A nanobody against a tRNA methyltransferase, swap by swap

The starting design is a 126-residue nanobody that sits mainly against a helix of its target, tRNA (pseudouridine(54)-N(1))-methyltransferase from a Candidatus Aenigmatarchaeota archaeon. All structures and binding effects here are computed rather than measured, reflecting how a prediction model judges the interface.

Target sequence: MRRFVVFSAKGRTRGDFKDLMKAGRLDIIAHSVIASLFLSHGIRKNVELHVILNGPPDPPKHIIFCYDEKIPISKKDVGELLRATLWKYKKGKLVRAFPGVFIEKKSFEEVLEELSSYPIYLLDRKGKNFEEVKIGENPVFVLGDHEGLPKKQYKFAKKICRERVSVGPFDYFTSQCIVVVNNFLDRKNIW

Starting nanobody: QVQLVESGGGSVQAGGSLRLSCAASGNISSVKQYGWFRQAPGKEREGVAALFAKFDVTYYADSVKGRFTVSLDNAKNTVYLQMNSLKPEDTALYYCAAALDFSAKPPGDVEDYDYWGQGTQVTVSA

Backbone model:
């Protein structure tokens, strides 16, 4: 199982918006769903995308996207699905909003603590070359949005991670980093 | 171009039930949100309920919450409004509406909807 954890510091936590870009850049989250789960003719069965939205009005929100035979998703509709998922939130519950889509109130730190039995890798341009790192089983990859991880979240992730890793010499988009990681793991047969 | 045709209106005593239907036709694949509105004599048209066209997410005005249920039958391209525990203040002309874009706060305002039905009368007697 591959897991991606994407933190969005300003991503809106209620579905009361019209435009993803004006909702704390939820367009970046939509691109991350596509990059993590989609292939040209299918959806990856062994990938979980964990999104933590920390923007107003009711942070945090933890959304999980994973394979389900009946997942109601196409590349065109990811933004509508995000909005609909936020409207399905119920206080004090892990809600199955749709097949393969889950939402609850949980912080970035709490999500990483729950995943800490798995090897956690923090994406960082100054990290060790990703191709030179021995990736453990059931790896977890931690990323920020276009603004990166805020200092508090970065320090927490750095403390709990097995290794900081670089996917290349530039500051790539979140979705580009996810594509590079997925491609490398595919070539190494890491599930 | 989207066409909407309401039906199912009528007269009922307080505490009764009615089910309104809205048959949608034309370029319905472009519709993002359906809404039900109502207009009582001498009052402005107000949003009652809304539903996403693609996903099963619904919204209700506070005045009807718990009494009204909106749904969509994709096979028939028909939006329903089930109205239970009807009150005299629910008496109005009820409109079905379709929007090509989402409302910021569903059910939204009249200006958020691009296409409208002719309306169907609901009369609730004491």
């Amino acid at each position: 199982m591959r897991r991606f954890v994407v933190f969005s510091a300003k991503g809106r936590t209620r579905g009361d918006f019209k435009d993803l870009m004006k909702a704390g850049r939820l367009d970046i989250i939509a691109h991350s769903v596509i990059a993590s789960l989609f292939l040209s003719h299918g959806i990856r069965k062994n990938v979980e995308l964990h999104v933590i939205l920390n923007g107003p009005p009711d942070p945090p929100k933890h959304i999980i996207f994973c394979y389900d035979e009946k997942i109601p998703i196409s590349k065109k509709d990811v933004g509508e699905l995000l909005r609909a998922t936020l409207w399905k939130y119920k206080k004090g519950k892990l809600v199955r909003a749709f097949p393969g889509v889950f939402i609850e109130k949980k912080s970035f730190e709490e999500v990483l603590e729950e995943l800490s039995s798995y090897p956690i890798y923090l994406l960082d341009r100054k990290g060790k070359n990703f191709e030179e790192v021995k990736i453990g089983e059931n790896p977890v990859f931690v990323l920020g949005d276009h603004e990166g991880l805020p200092k508090k979240q970065y320090k927490f992730a750095k403390k709990i991670c097995r290794e900081r890793v670089s996917v290349g010499p530039f500051d790539y988009f979140t979705s580009q980093c996810i594509v590079v990681v997925n491609n490398f793991l595919d070539r190494k047969n890491i599930w | 171009q989207v066409q909407l045709v309401e039906s199912g209106g009528g007269s009922v005593q307080a505490g009764g039930s009615l089910r309104l239907s809205c048959a949608a036709s034309g370029n319905i694949s472009s519709v993002k949100q359906y809404g039900w509105f109502r207009q009582a004599p001498g009052k402005e048209r107000e949003g009652v309920a809304a539903l996403f066209a693609k996903f099963d997410v619904t919204y209700y005005a506070d005045s009807v919450k718990g009494r009204f249920t909106v749904s969509l039958d994709n096979a028939k391209n028909t939006v329903y409004l089930q109205m239970n525990s009807l009150k005299p203040e629910d008496t109005a002309l009820y409109y079905c509406a379709a929007a090509l874009d989402f409302s910021a706060k569903p059910p939204g305002d009249v200006e958020d909807y691009d296409y409208w039905g002719q309306g169907t009368q609901v009369t609730v007697s004491a």

Numbering is sequential along each chain, not by an antibody scheme. The binder's CDR2 loop supplies most of the contacts: F55 nestles among target P72, E80, L81, A84 and F98, while F52 lies against target R83, A84 and W87. Binder V57, Y59 and P106 also surround that tryptophan, and binder K32 and K54 form salt bridges with target E80 and D77, respectively. Each mutant swaps binder residues in the template, meaning the best design so far, and is compared with it.

The first mutant, F55I with A104N, is a far poorer predicted binder. The model cannot place it reliably, so there are no new contacts to read. Isoleucine may underfill the site of the F55 ring, but the swap at A104, which only grazes target D16, F17, K18 and R83, could also contribute.

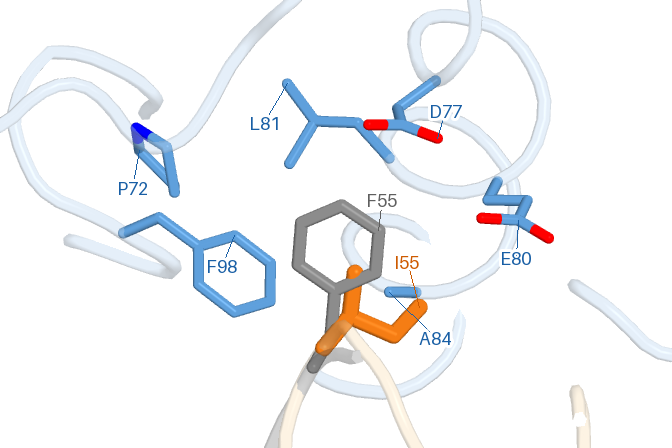
F55I overlaid on the template's pose near target L81, A84 and F98, with the old side chain gray, the new one orange and target residues blue. These views use one predicted model apiece and draw its polar contacts as dashes; a bond that most other predictions lack is treated as absent in the text.

Combining F52D with D101Y is expected to reduce affinity sharply. No dependable pose emerges. In the template, D101 merely brushes target K18, whereas F52 covers target R83, A84 and W87. Trading that ring for a small, charged group is the likelier cause, though the swaps are not separated.

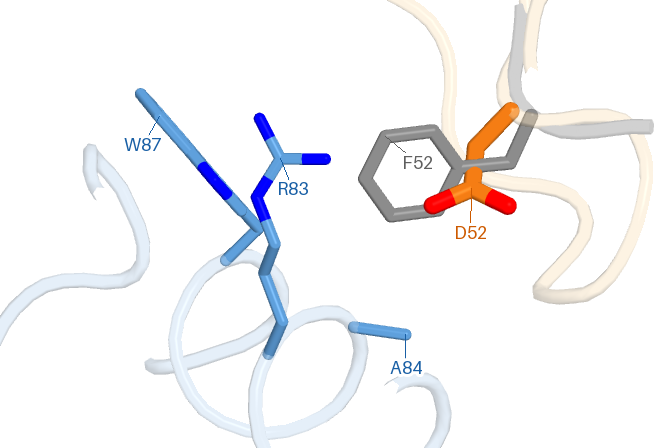
F52D overlaid on the template's pose beside target R83, A84 and W87.

Y59F together with P106L gives a better predicted binder. Phenylalanine gives up the tyrosine's hydrogen bond to target W87 but still rests against it, as does leucine in place of proline. Binder V57 loses its contact with W87. The hydrogen bond appears dispensable, although neither swap can be credited alone. Both enter the template.

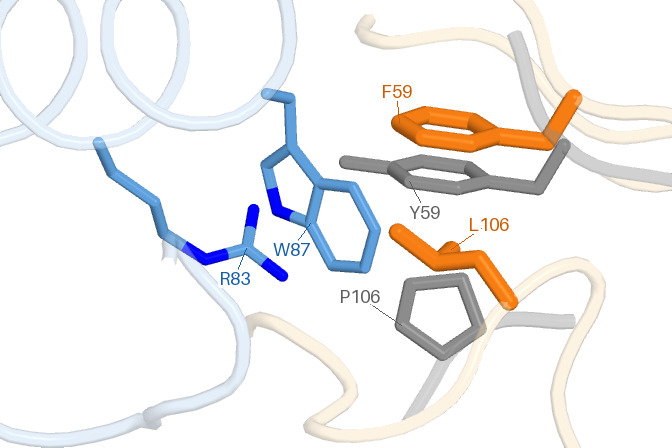
Y59F and P106L beside target R83 and W87.

With K54Y and F59M, predicted affinity falls. Methionine still lies against target W87, and binder V57 regains contact there. Tyrosine at 54, however, forfeits the salt bridge to target D77 and only skims target E80. The missing charge pair is a plausible cause, though methionine may share the blame.

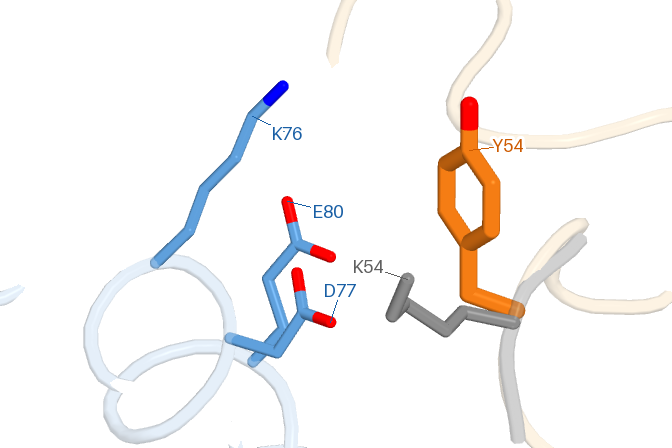
K54Y near target K76, D77 and E80.

The mutant carrying K32H and F55R is a much poorer predicted binder. It has no trustworthy pose, and either swap could be responsible. Histidine, shorter and mostly neutral, is unlikely to keep the salt bridge to target E80, while arginine brings a charge to the largely nonpolar site of F55.

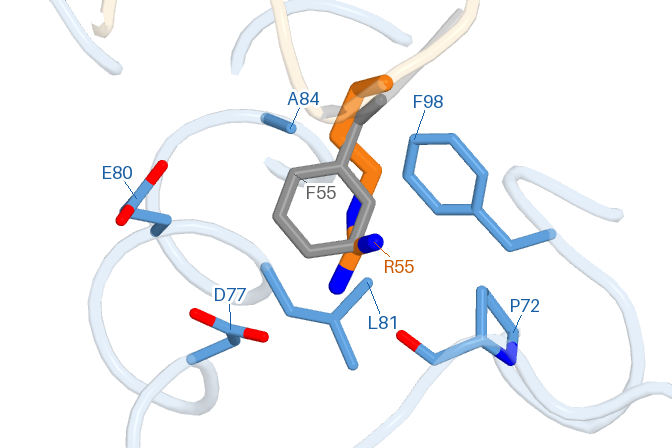
F55R overlaid on the template's pose among target P72, E80, L81, A84 and F98.

Pairing V57T with F59L is expected to reduce affinity greatly. The template's V57 rests on target A84 and its F59 on target W87, but the mutant cannot be positioned with confidence. Threonine puts a hydroxyl where valine has a methyl, and leucine removes an aromatic ring. This mutant alone cannot say which matters.

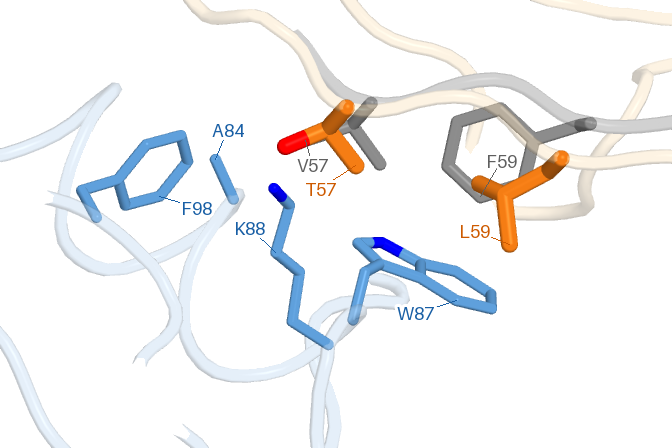
V57T and F59L near target A84, W87, K88 and F98.

D56Y alone leaves predicted binding about the same. A backbone hydrogen bond to target K88 gives way to glancing contact with target K88 and F98. Elsewhere, binder F55 gains contact with target D77, binder K32 stops packing against target E80, and binder D112 loses a salt bridge to target K18. These shifts may be minor or may cancel, and the template keeps D56.

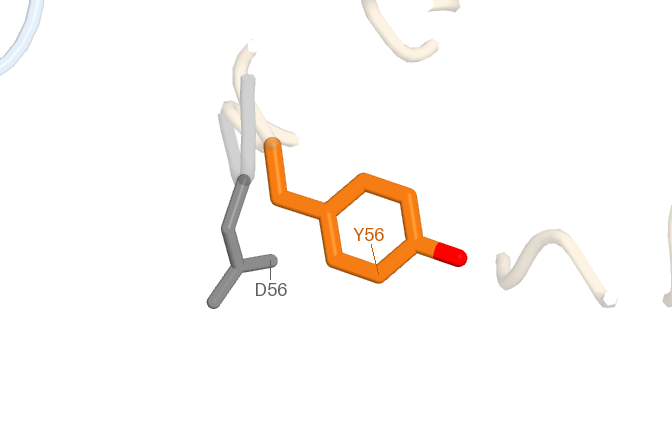
D56Y, with no target residue close enough to be drawn.

F52Y plus F59Y makes a poorer predicted binder. Y52 keeps the contacts with target R83, A84 and W87 and adds a hydrogen bond to W87, which Y59 also still touches. Binder V57 regains W87, while binder K32 loses its packing against target E80. The contacts do not readily explain the decline. Perhaps stripping water from the added hydroxyls costs more than the new bond repays.

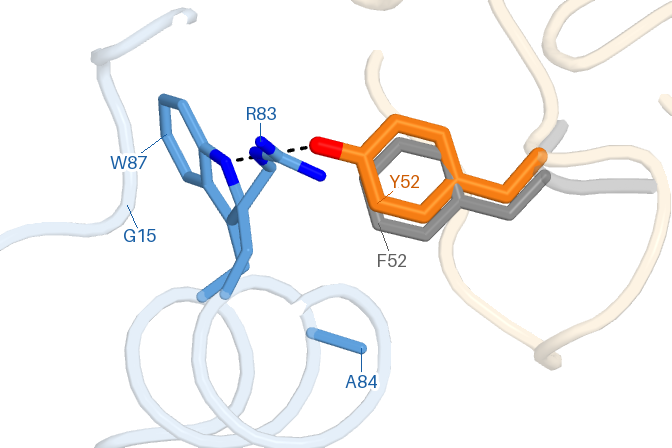
F52Y beside target G15, R83, A84 and W87.

Swapping in F52I and F55K should, by prediction, reduce affinity severely. The model settles on no convincing arrangement. Both rings that lie along the target helix around A84 are gone at once, and a smaller branched chain and a charged one probably cannot replace their broad nonpolar faces.

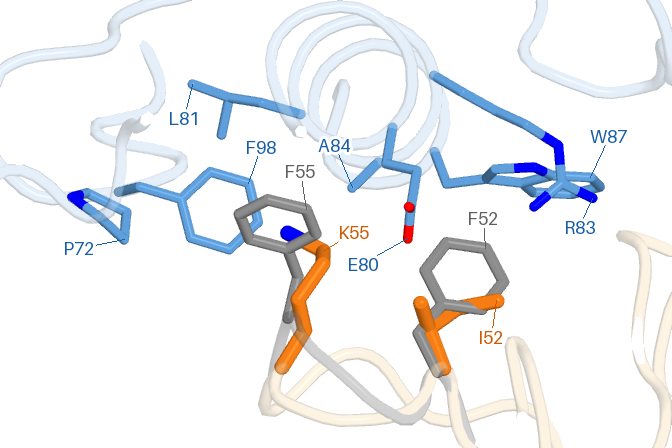
F52I and F55K overlaid on the template's pose near target L81, R83, A84, W87 and F98.

F52R by itself yields a far poorer predicted binder. Again the pose is unreliable, but this time a single swap is responsible. Arginine would replace the ring lying on target A84 and W87 and put a positive charge beside target R83, so lost packing and repulsion are both reasonable explanations.

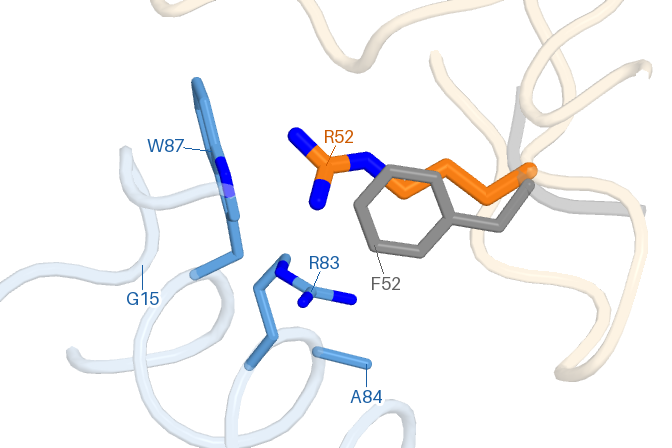
F52R near target G15, R83, A84 and W87.

On its own, F59L leaves expected affinity essentially unchanged. Leucine leans on target W87 as phenylalanine does, and binder V57 recovers its contact there. The template keeps F59, but a ring seems unnecessary at this position. The result also points to V57T as the damaging swap in the earlier pair, at least alongside L59, perhaps because a hydroxyl is ill suited to facing target A84.

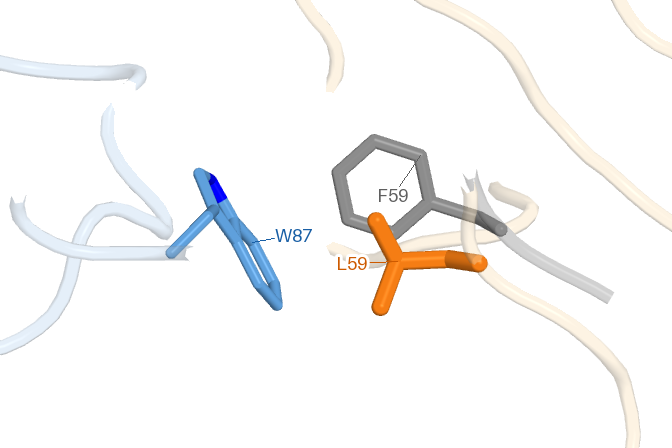
F59L beside target W87.

The single swap L106N is expected to enhance affinity. Leucine presses against target W87, whereas asparagine hardly reaches it, and binder V57 comes back into contact with that ring. V57 does the same in mutants that fare no better, so the contacts leave the gain unexplained. A polar residue may simply suit this spot. N106 joins the template.

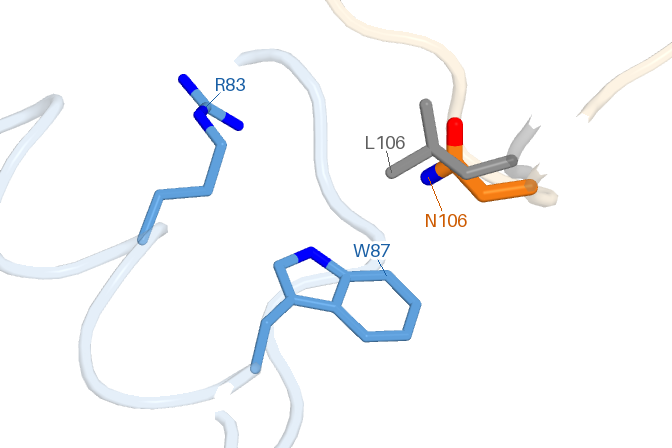
L106N near target R83 and W87.

A104I with V110P produces a better predicted binder. Alanine makes only faint contact with target D16, K18 and W87, while the larger isoleucine settles against the target loop of D16, F17 and K18. Position 110 has no persistent target contact before or after. The added packing is the more visible explanation, but proline could help by stiffening the binder's CDR3. Both swaps are carried forward.

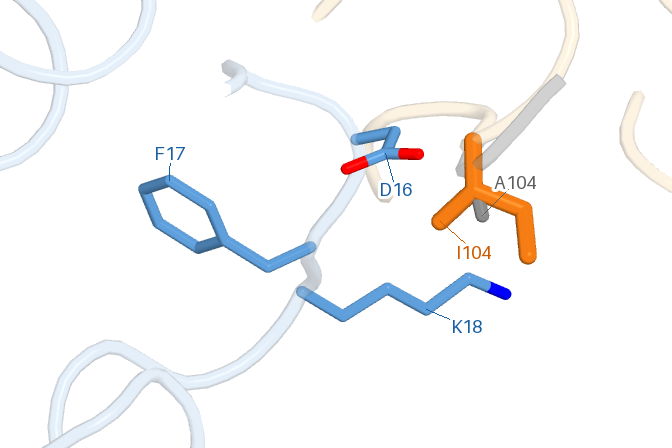
A104I beside target D16, F17 and K18.

When F55W is combined with D56V, predicted affinity drops steeply. No credible pose remains. Tryptophan may be too bulky for the space F55 fills among target P72, D77, E80, L81, A84 and F98. Valine could also distort the backbone where D56 hydrogen bonds to target K88, even though tyrosine is tolerated there.

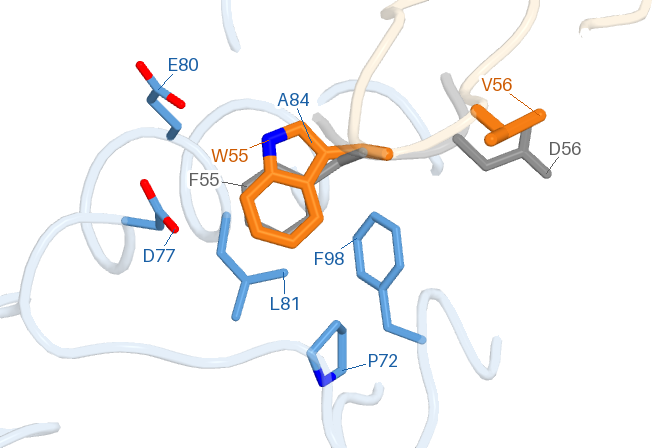
F55W and D56V near target P72, D77, E80, L81, A84 and F98.

The mutant with F59Y and I104G is a far poorer predicted binder. Glycine, lacking a side chain, only brushes the target loop that isoleucine covers, along with target W87. Y59 holds no lasting target contact, and binder P107 comes to rest on W87. The outcome fits a loss of packing at both sites, without showing which costs more.

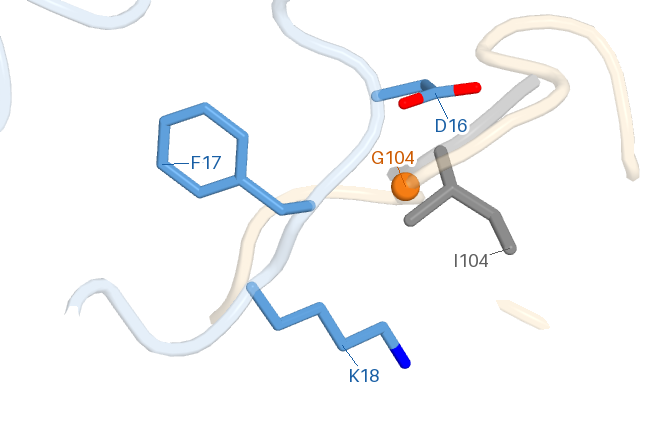
I104G beside target D16, F17 and K18.

The best design overall is the template formed by A104I and V110P, which differs from the start by Y59F, A104I, P106N and V110P. It is a far better predicted binder than the starting nanobody, though its interface is modelled with only moderate confidence.

Final nanobody: QVQLVESGGGSVQAGGSLRLSCAASGNISSVKQYGWFRQAPGKEREGVAALFAKFDVTFYADSVKGRFTVSLDNAKNTVYLQMNSLKPEDTALYYCAAALDFSIKNPGDPEDYDYWGQGTQVTVSA

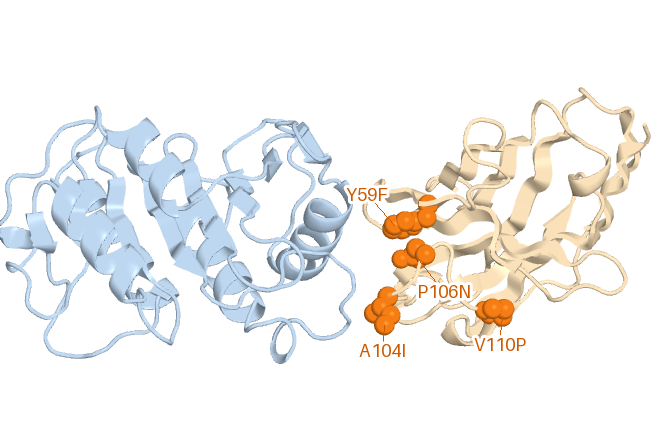
The whole final complex, with the target pale blue, the binder pale orange and side chains that differ from the start as orange spheres.

For this target, the predictions favor nonpolar cover over the helix around A84 and W87. On the binder, that means phenylalanine at 52 and 55, valine at 57, and phenylalanine or leucine at 59. Lysines at 32 and 54 pair with target E80 and D77, and isoleucine at 104 extends the interface to the target's D16 to K18 loop, with proline at 110 accompanying it. Binder F102, never varied, rests on target E80 and R83. At 106, asparagine is favored over leucine.

The predictions argue against arginine at 52 most directly, and against threonine at 57. Evidence from paired swaps also discourages other replacements for F52 or F55, removing either lysine, returning to tyrosine at 59, and shrinking 104 to glycine. Around target W87, well-fitted nonpolar contact appears to count for more than added hydrogen bonds.